Engineer: The target is a putative kinase from an unclassified Luteibacter, possibly just one domain of it: MEKDLDRPVAYLICGKVGSGKTTYATRLAAQTQAPVFSIDAWMATLFGADTPASGVGRPIDFAWYAERVDRCEAMIWELCKQQVAQHRSVVLDLGFLRMARRKKFVEWAAAAGADAQLHLLEVDITTRRERVAARNRLRTGTFSFAVTDEMFDFAETLFEPLDATEMHQVVPPVQVCRTA

The starting minibinder is: NSEEESEAVKMFKNFLLRQLEKTEKEEGEESEKYKITLQTIIEFIKFYEETKDDEALEQIPNLMF

Backbone model:
């Protein structure tokens, strides 16, 4: 009886800045017993100590950061392929602000033998602005500019809406506890 | 891989230029903050010109927030 096996799922966690993607991804991973891969967590753990501390102003080294993001993503995807090959699902908390990036991973998931599901988080702008401000008050780190409304407004422009093809792959978010 | 600048790249460049002008007015061109801001603009332009990849913009929120 071959037709009753569920295919592995690649869960792509999508949403605007401050929508709570990492919290949602962690809860989804617990509910589905799938590993979560969070680019922010990998960058912080592997390279956070190599960046200048807050209070010492330094120019941003975009090439340094981008190269390390690329290294992390390559390894994350190799691990995801291993999971999928063993019929295990994966949760991807990789930003997914830009359309080309979402479509790339959908194609990669299909090629690996997984179904892609987009989980689109929608949170009102006032809540998202407050979350970003609160998170930034706690940060130590790489960027020395104070968070301003201008920075949040710029970050809002980075999210590209899903097109009609992508909306076919959106599923209702699973029930998760709403937390700050 | 696009030859045309996206709106997001244009807006980020303009954001950085506004920060440079603000720093000049508040602290002057000789201040360390002005010099760091100027160098950040130079590094972004070099990075974008080398990659031409709007996917790299994905990382800016992590650098800013």
């Amino acid at each position: 009886m071959e037709k009753d096996l569920d295919r592995p799922v690649a869960y792509l966690i999508c949403g605007k800045v401050g929508s709570g993607k990492t919290t949602y991804a962690t809860r989804l991973a617990a509910q589905t017993q799938a590993p979560v891969f969070s680019i922010d967590a990998w960058m912080a753990t592997l390279f956070g100590a190599d960046t200048p501390a807050s209070g010492v102003g330094r120019p941003i080294d975009f090439a340094w950061y981008a190269e390390r993001v690329d290294r992390c993503e390559a390894m994350i995807w190799e691990l995801c392929k291993q999971q999928v090959a063993q019929h295990r699902s994966v949760v991807l908390d990789l930003g997914f602000l830009r359309m080309a990036r979402r479509k790339k991973f959908v194609e990669w998931a299909a090629a690996a033998g997984a179904d892609a599901q987009l989980h689109l988080l929608e949170v009102d702008i006032t809540t998202r602005r407050e979350r970003v401000a609160a998170r930034n008050r706690l940060r130590t780190g790489t960027f020395s500019f104070a968070v301003t409304d201008e920075m949040f407004d710029f970050a809002e422009t980075l999210f590209e809406p899903l097109d009609a093809t992508e909306m076919h792959q959106v599923v209702p978010p699973v029930q998760v506890c709403r937390t700050a | 891989n696009s030859e045309e600048e996206s709106e997001a790249v244009k807006m980020f460049k303009n954001f950085l230029l506004r920060q440079l002008e603000k720093t000049e007015k508040e602290e002057g061109e000789e201040s360390e903050k002005y010099k760091i801001t100027l160098q950040t603009i130079i590094e972004f332009i070099k990075f974008y010109e080398e990659t031409k990849d709007d996917e790299a913009l994905e990382q800016i929120p992590n650098l800013m927030f």

All structures here are predicted, and every verdict on binding comes from scoring them, not from measurement.

The first design changes N to L at position 62 and M to W at position 64. The binder's N62 hydrogen-bonds to target D40, and its M64 lies against target F143 and M151. How does it fare?

Analyst: It scores below the starting binder, which remains the template. L62 meets target I39 and D40 without the hydrogen bond, and W64 trades target F143 for A155. Either change could be responsible.

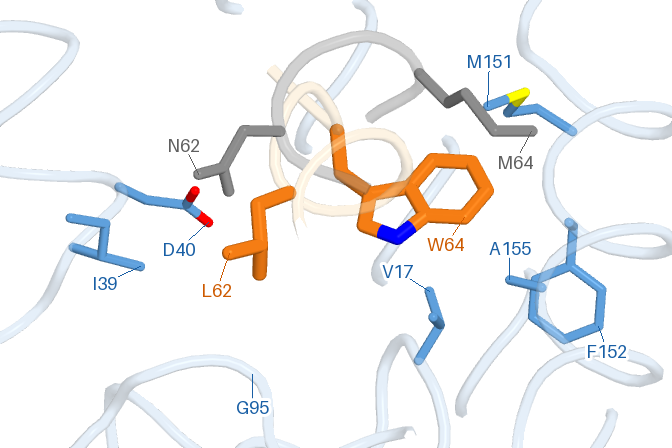
N to L at position 62 and M to W at position 64, with old side chains gray, new ones orange, and target residues, including I39, D40, M151 and A155, blue. These views use one predicted model apiece and draw its polar contacts as dashes; some don't hold up in repeat predictions, and the text doesn't count them.

Engineer: What about P to L at position 61, in the binder's third helix? The proline touches target V17 and L158.

Analyst: That is far superior by the score and becomes the template. L61 rests against target F154 and L158. Leucine plausibly suits this greasy patch, though that contact hardly explains so large a gain.

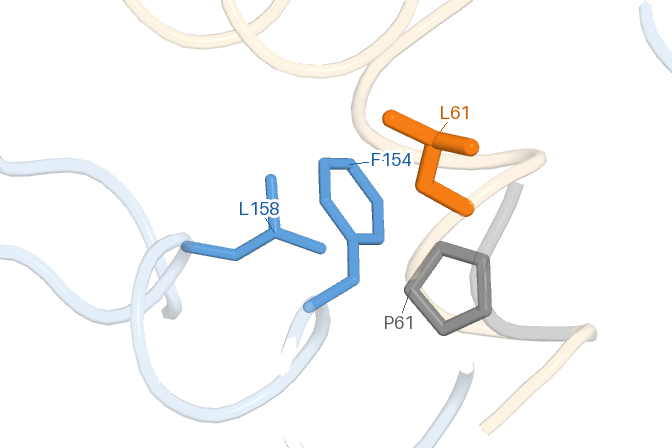
P to L at position 61, with target F154 and L158.

Engineer: And E to Q at position 43, in the second helix, where the glutamate leans on target F62?

Analyst: The calculation disfavors it, so E43 stays. Glutamine touches the same ring, and the contacts don't explain the drop.

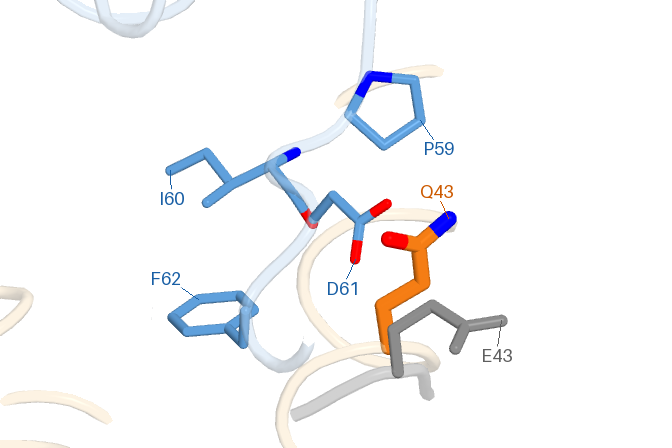
E to Q at position 43, with target P59, I60, D61 and F62.

Engineer: Next come S to G at position 6, I to W at position 36 and F to L at position 44. The serine has no stable target contact, the isoleucine touches target G57, and the phenylalanine meets target F62.

Analyst: This design scores above the template, and all three changes carry forward. G6 stays clear of the target, and L44 keeps the F62 contact. W36 spreads over the target loop at G55, R58 and I60, hydrogen-bonding to the R58 backbone. Its broad ring may help, but the changes share the credit.

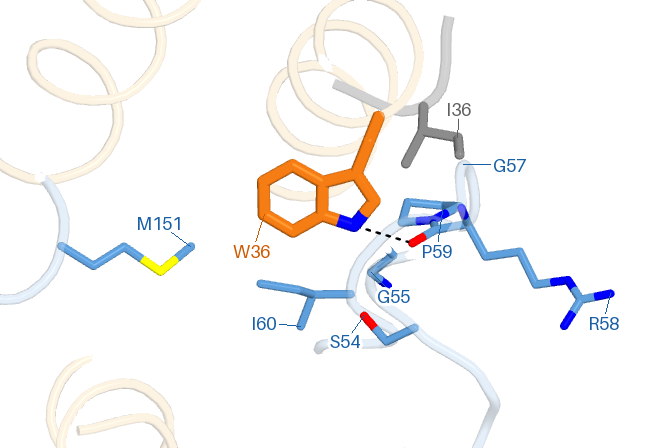
I to W at position 36, with target G55, R58, P59 and I60.

Engineer: Suppose we go back, L to P at position 61? The leucine contacts target F154 and L158.

Analyst: The two are about level by the score, and the template keeps leucine. Proline now reaches both of those residues, so leucine's earlier advantage seems to depend on the rest of the binder.

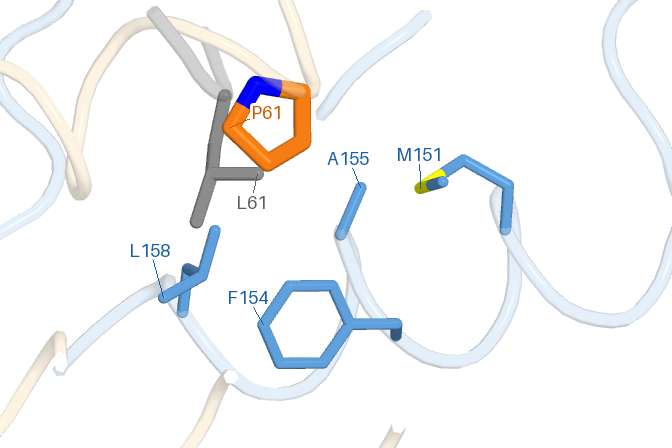
L to P at position 61, with target F154 and L158.

Engineer: How about L to F at position 44 with M to D at position 64? The leucine touches target F62, and the methionine sits against target I60, F143 and F145.

Analyst: The pair is inferior by the score and is dropped. F44 still meets target F62. D64 forms salt bridges with target R135 and R139, but leaves the hydrophobic cluster and approaches the like-charged target D40. That may be a poor trade, though neither change is isolated.

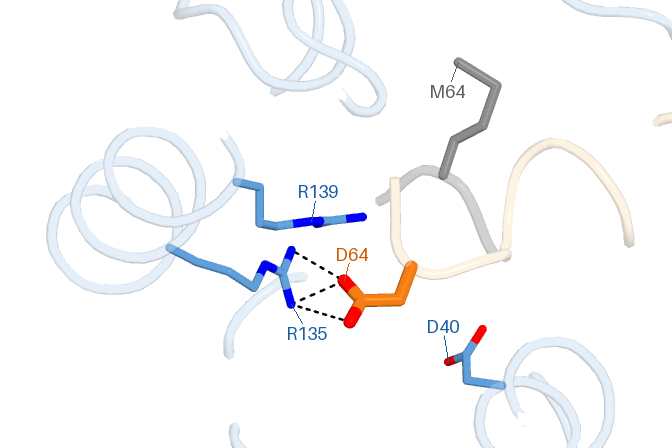
M to D at position 64, with target D40, R135 and R139.

Engineer: In the first helix, what does F to D at position 15 do? The ring lies against target E150, M151 and F154.

Analyst: It scores far below the template. D15 holds no lasting contact, the binder repositions, and its M11 loses target F154, T157 and L158. A small acid probably cannot replace a ring on this largely nonpolar surface, especially beside target E150.

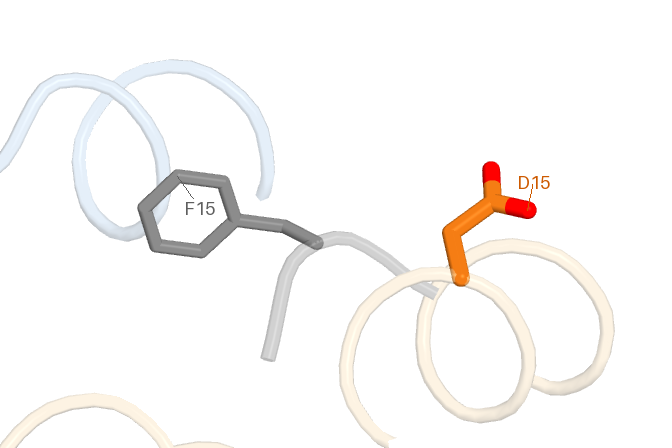
F to D at position 15, with no target residue near enough to draw.

Engineer: Now take W to I at position 36, T to N at position 40 and Q to K at position 59. The tryptophan covers target G55, R58 and I60, and the threonine touches target I60 and F62. The glutamine hydrogen-bonds to target E73, R101 and the L94 backbone.

Analyst: The calculation strongly disfavors the set, so the template stands. I36 touches target G55 and V56 but lacks the hydrogen bond to R58. N40 bonds to the target I60 backbone, while K59 forms salt bridges with target D70 and E73 near the like-charged R101. Binder M11 loses its patch again. This design alone can't assign blame.

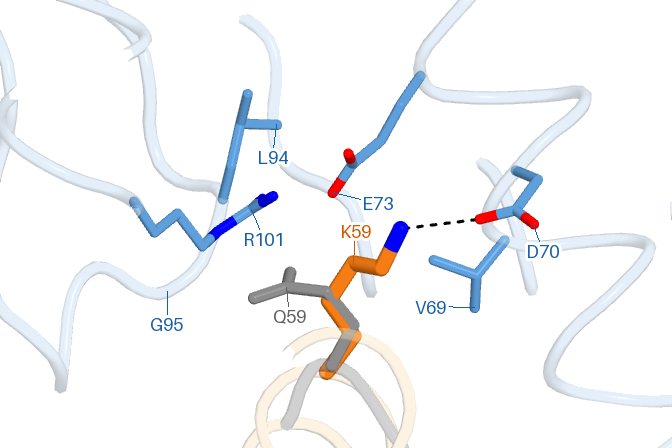
Q to K at position 59, with target V69, D70, E73 and R101.

Engineer: What of F to E at position 12 and E to Q at position 55? The phenylalanine spans target F62 and F154, and the glutamate forms salt bridges with target R101 and K104.

Analyst: Together they are far inferior by the score, and neither is kept. The binder sits differently, with E12 touching only target F154 and Q55 hydrogen-bonding to target R101. Lost aromatic packing and lost charge pairing could both contribute.

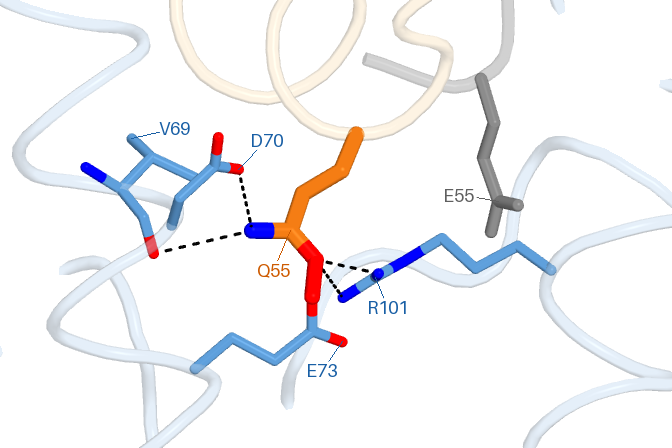
E to Q at position 55, with target V69, D70, E73 and R101.

Engineer: And F to A at position 12 alone, replacing that ring between target F62 and F154?

Analyst: This also scores far below the template. Alanine reaches only target F154, and the binder moves. No charge is introduced, which suggests that the large ring itself matters.

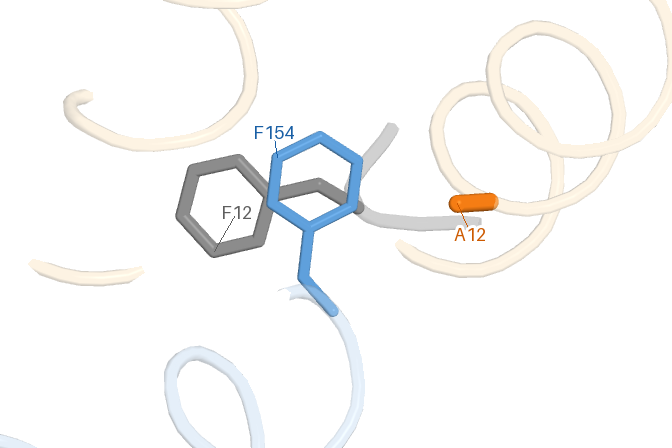
F to A at position 12, with target F154.

Engineer: What happens with E to K at position 32? The glutamate only grazes target V56 and G57.

Analyst: It is heavily disfavored by the calculation. Lysine merely brushes target V56, yet the binder settles differently and its M11 loses its contacts. The local contacts don't explain this.

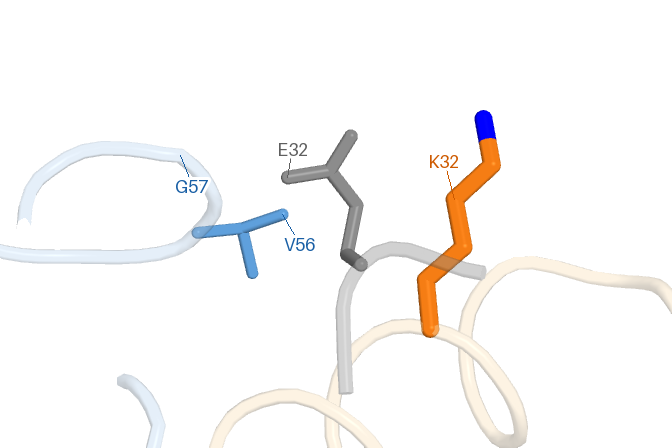
E to K at position 32, with target V56 and G57.

Engineer: Consider E to K at position 32 with W to V at position 36 and Q to K at position 59. The glutamate skims the target loop, the tryptophan bonds to the target R58 backbone, and the glutamine bonds to target E73 and R101.

Analyst: The result is far inferior by the score, leaving the template as it is. In the displaced binder, K32 has no stable contact, V36 touches only target V56, and K59 pairs with target D70 and E73. Since K32 alone causes a large drop, this says little about the others.

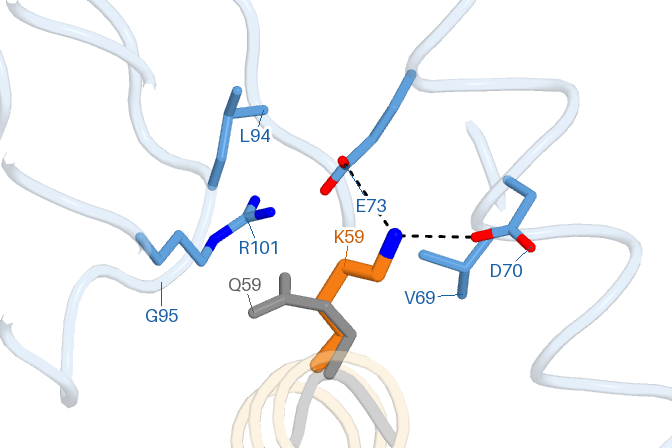
Q to K at position 59, with target D70, E73 and R101.

Engineer: How does I to T at position 60 do? This binder isoleucine nestles against target F62, Y65 and A66.

Analyst: It scores well below the template, a large loss. Threonine scarcely reaches target F62 and A66, and is probably too small and polar for this hydrophobic spot.

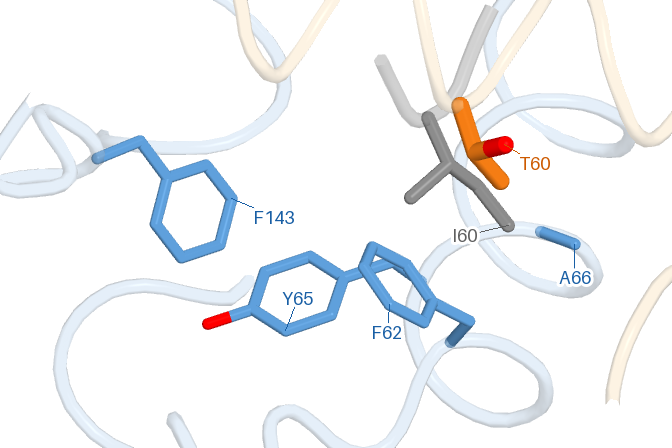
I to T at position 60, with target F62, Y65 and A66.

Engineer: Then there is E to Y at position 7, F to T at position 12 and W to S at position 36. The glutamate brushes target R98, the phenylalanine bridges target F62 and F154, and the tryptophan covers the target loop around R58.

Analyst: The calculation strongly disfavors it, and nothing carries forward. The binder reorients, with Y7 making no lasting contact, T12 touching only target F154 and S36 only target P59. Losing the ring at position 12 could suffice, judging by alanine there.

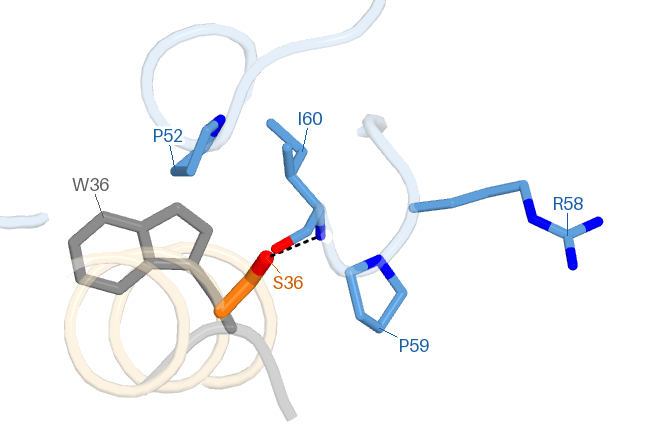
W to S at position 36, with target R58, P59 and I60.

Engineer: What about Q to W at position 39, where the binder's glutamine rests on target P59?

Analyst: By the score it is far inferior. W39 contacts target R58, P59 and I60, but binder W36 loses its hydrogen bond, and binder F12 and T40 lose target F62. The added bulk may disturb its neighbors' fit.

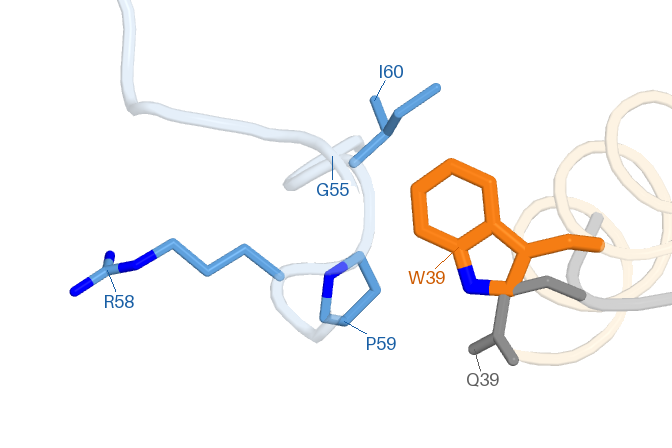
Q to W at position 39, with target R58, P59 and I60.

Engineer: Take T to N at position 40 and Q to K at position 59 on their own. The threonine touches target I60 and F62, and the glutamine bonds to target E73, R101 and L94.

Analyst: This pair is favored by the calculation and becomes the template. N40 hydrogen-bonds to the target I60 backbone, and K59 forms salt bridges with target D70 and E73. Either may supply the gain. The same pair scores far lower alongside isoleucine at position 36, which points to the tryptophan's importance.

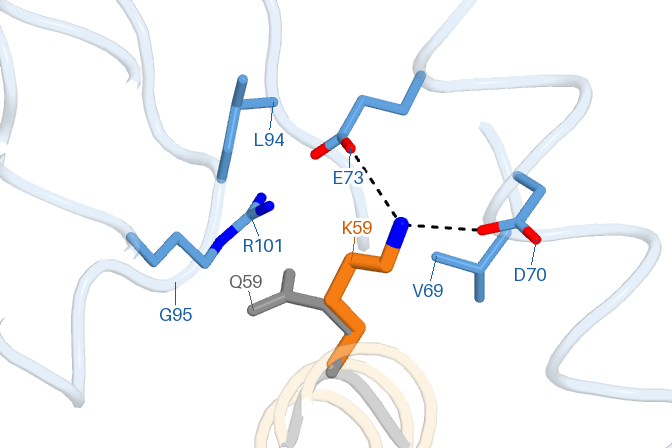
Q to K at position 59, with target V69, D70, E73 and R101.

Engineer: And Q to L at position 39? The glutamine now touches target P59 and hydrogen-bonds to the target G57 backbone.

Analyst: That scores far below the template and is discarded. Leucine makes no stable contact, and binder F12 loses target F62. Considering tryptophan too, this spot seems to prefer a slender, polar side chain.

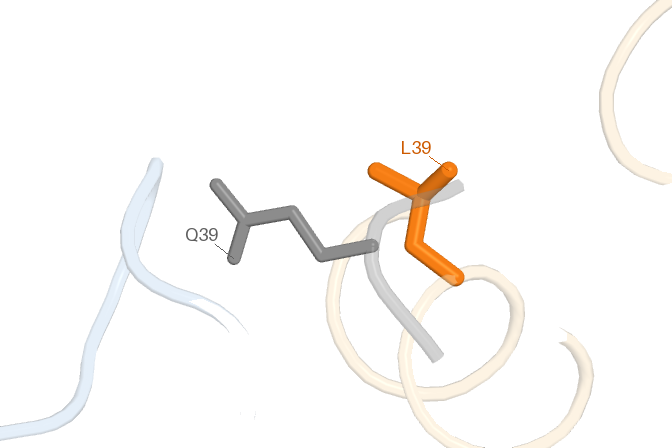
Q to L at position 39, with no target residue near enough to draw.

Engineer: Which design is best overall?

Analyst: The template with N40 and K59, which also carries G6, W36, L44 and L61. It scores far above the start, with a confidently predicted interface: NSEEEGEAVKMFKNFLLRQLEKTEKEEGEESEKYKWTLQNIIELIKFYEETKDDEALEKILNLMF

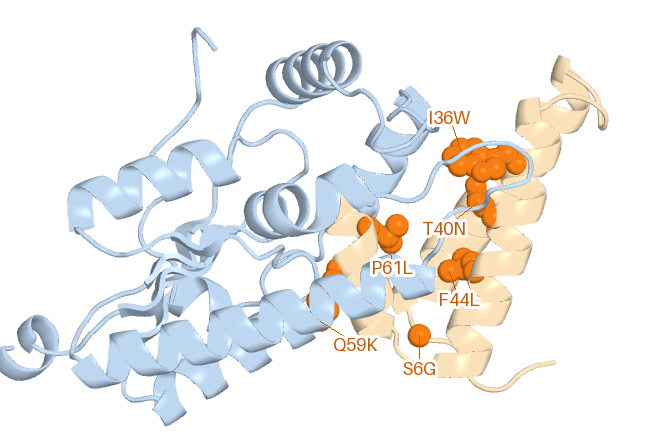
The final complex, with the target pale blue, the binder pale orange and side chains differing from the start as orange spheres.

Engineer: So what does this target want from a binder?

Analyst: The predictions favor large hydrophobic side chains around target F62 and F154: aromatic rings at binder positions 12 and 15, and isoleucine at 60. Binder M11, L61 and M64 extend that nonpolar contact, though proline can match leucine at 61.

Along the target loop from S54 to I60, they favor tryptophan at binder position 36 and glutamine at 39, both hydrogen-bonding to the target backbone. Asparagine at 40 does likewise and is favored jointly with lysine at 59, which faces target D70 and E73. Binder E55 complements target R101 and K104, although its contribution is never isolated.

For predicted binding, avoid small or charged replacements at binder positions 12 and 15, threonine at 60, and leucine or tryptophan at 39. The calculation also favors keeping the glutamates at 32 and 43, for reasons their contacts don't reveal.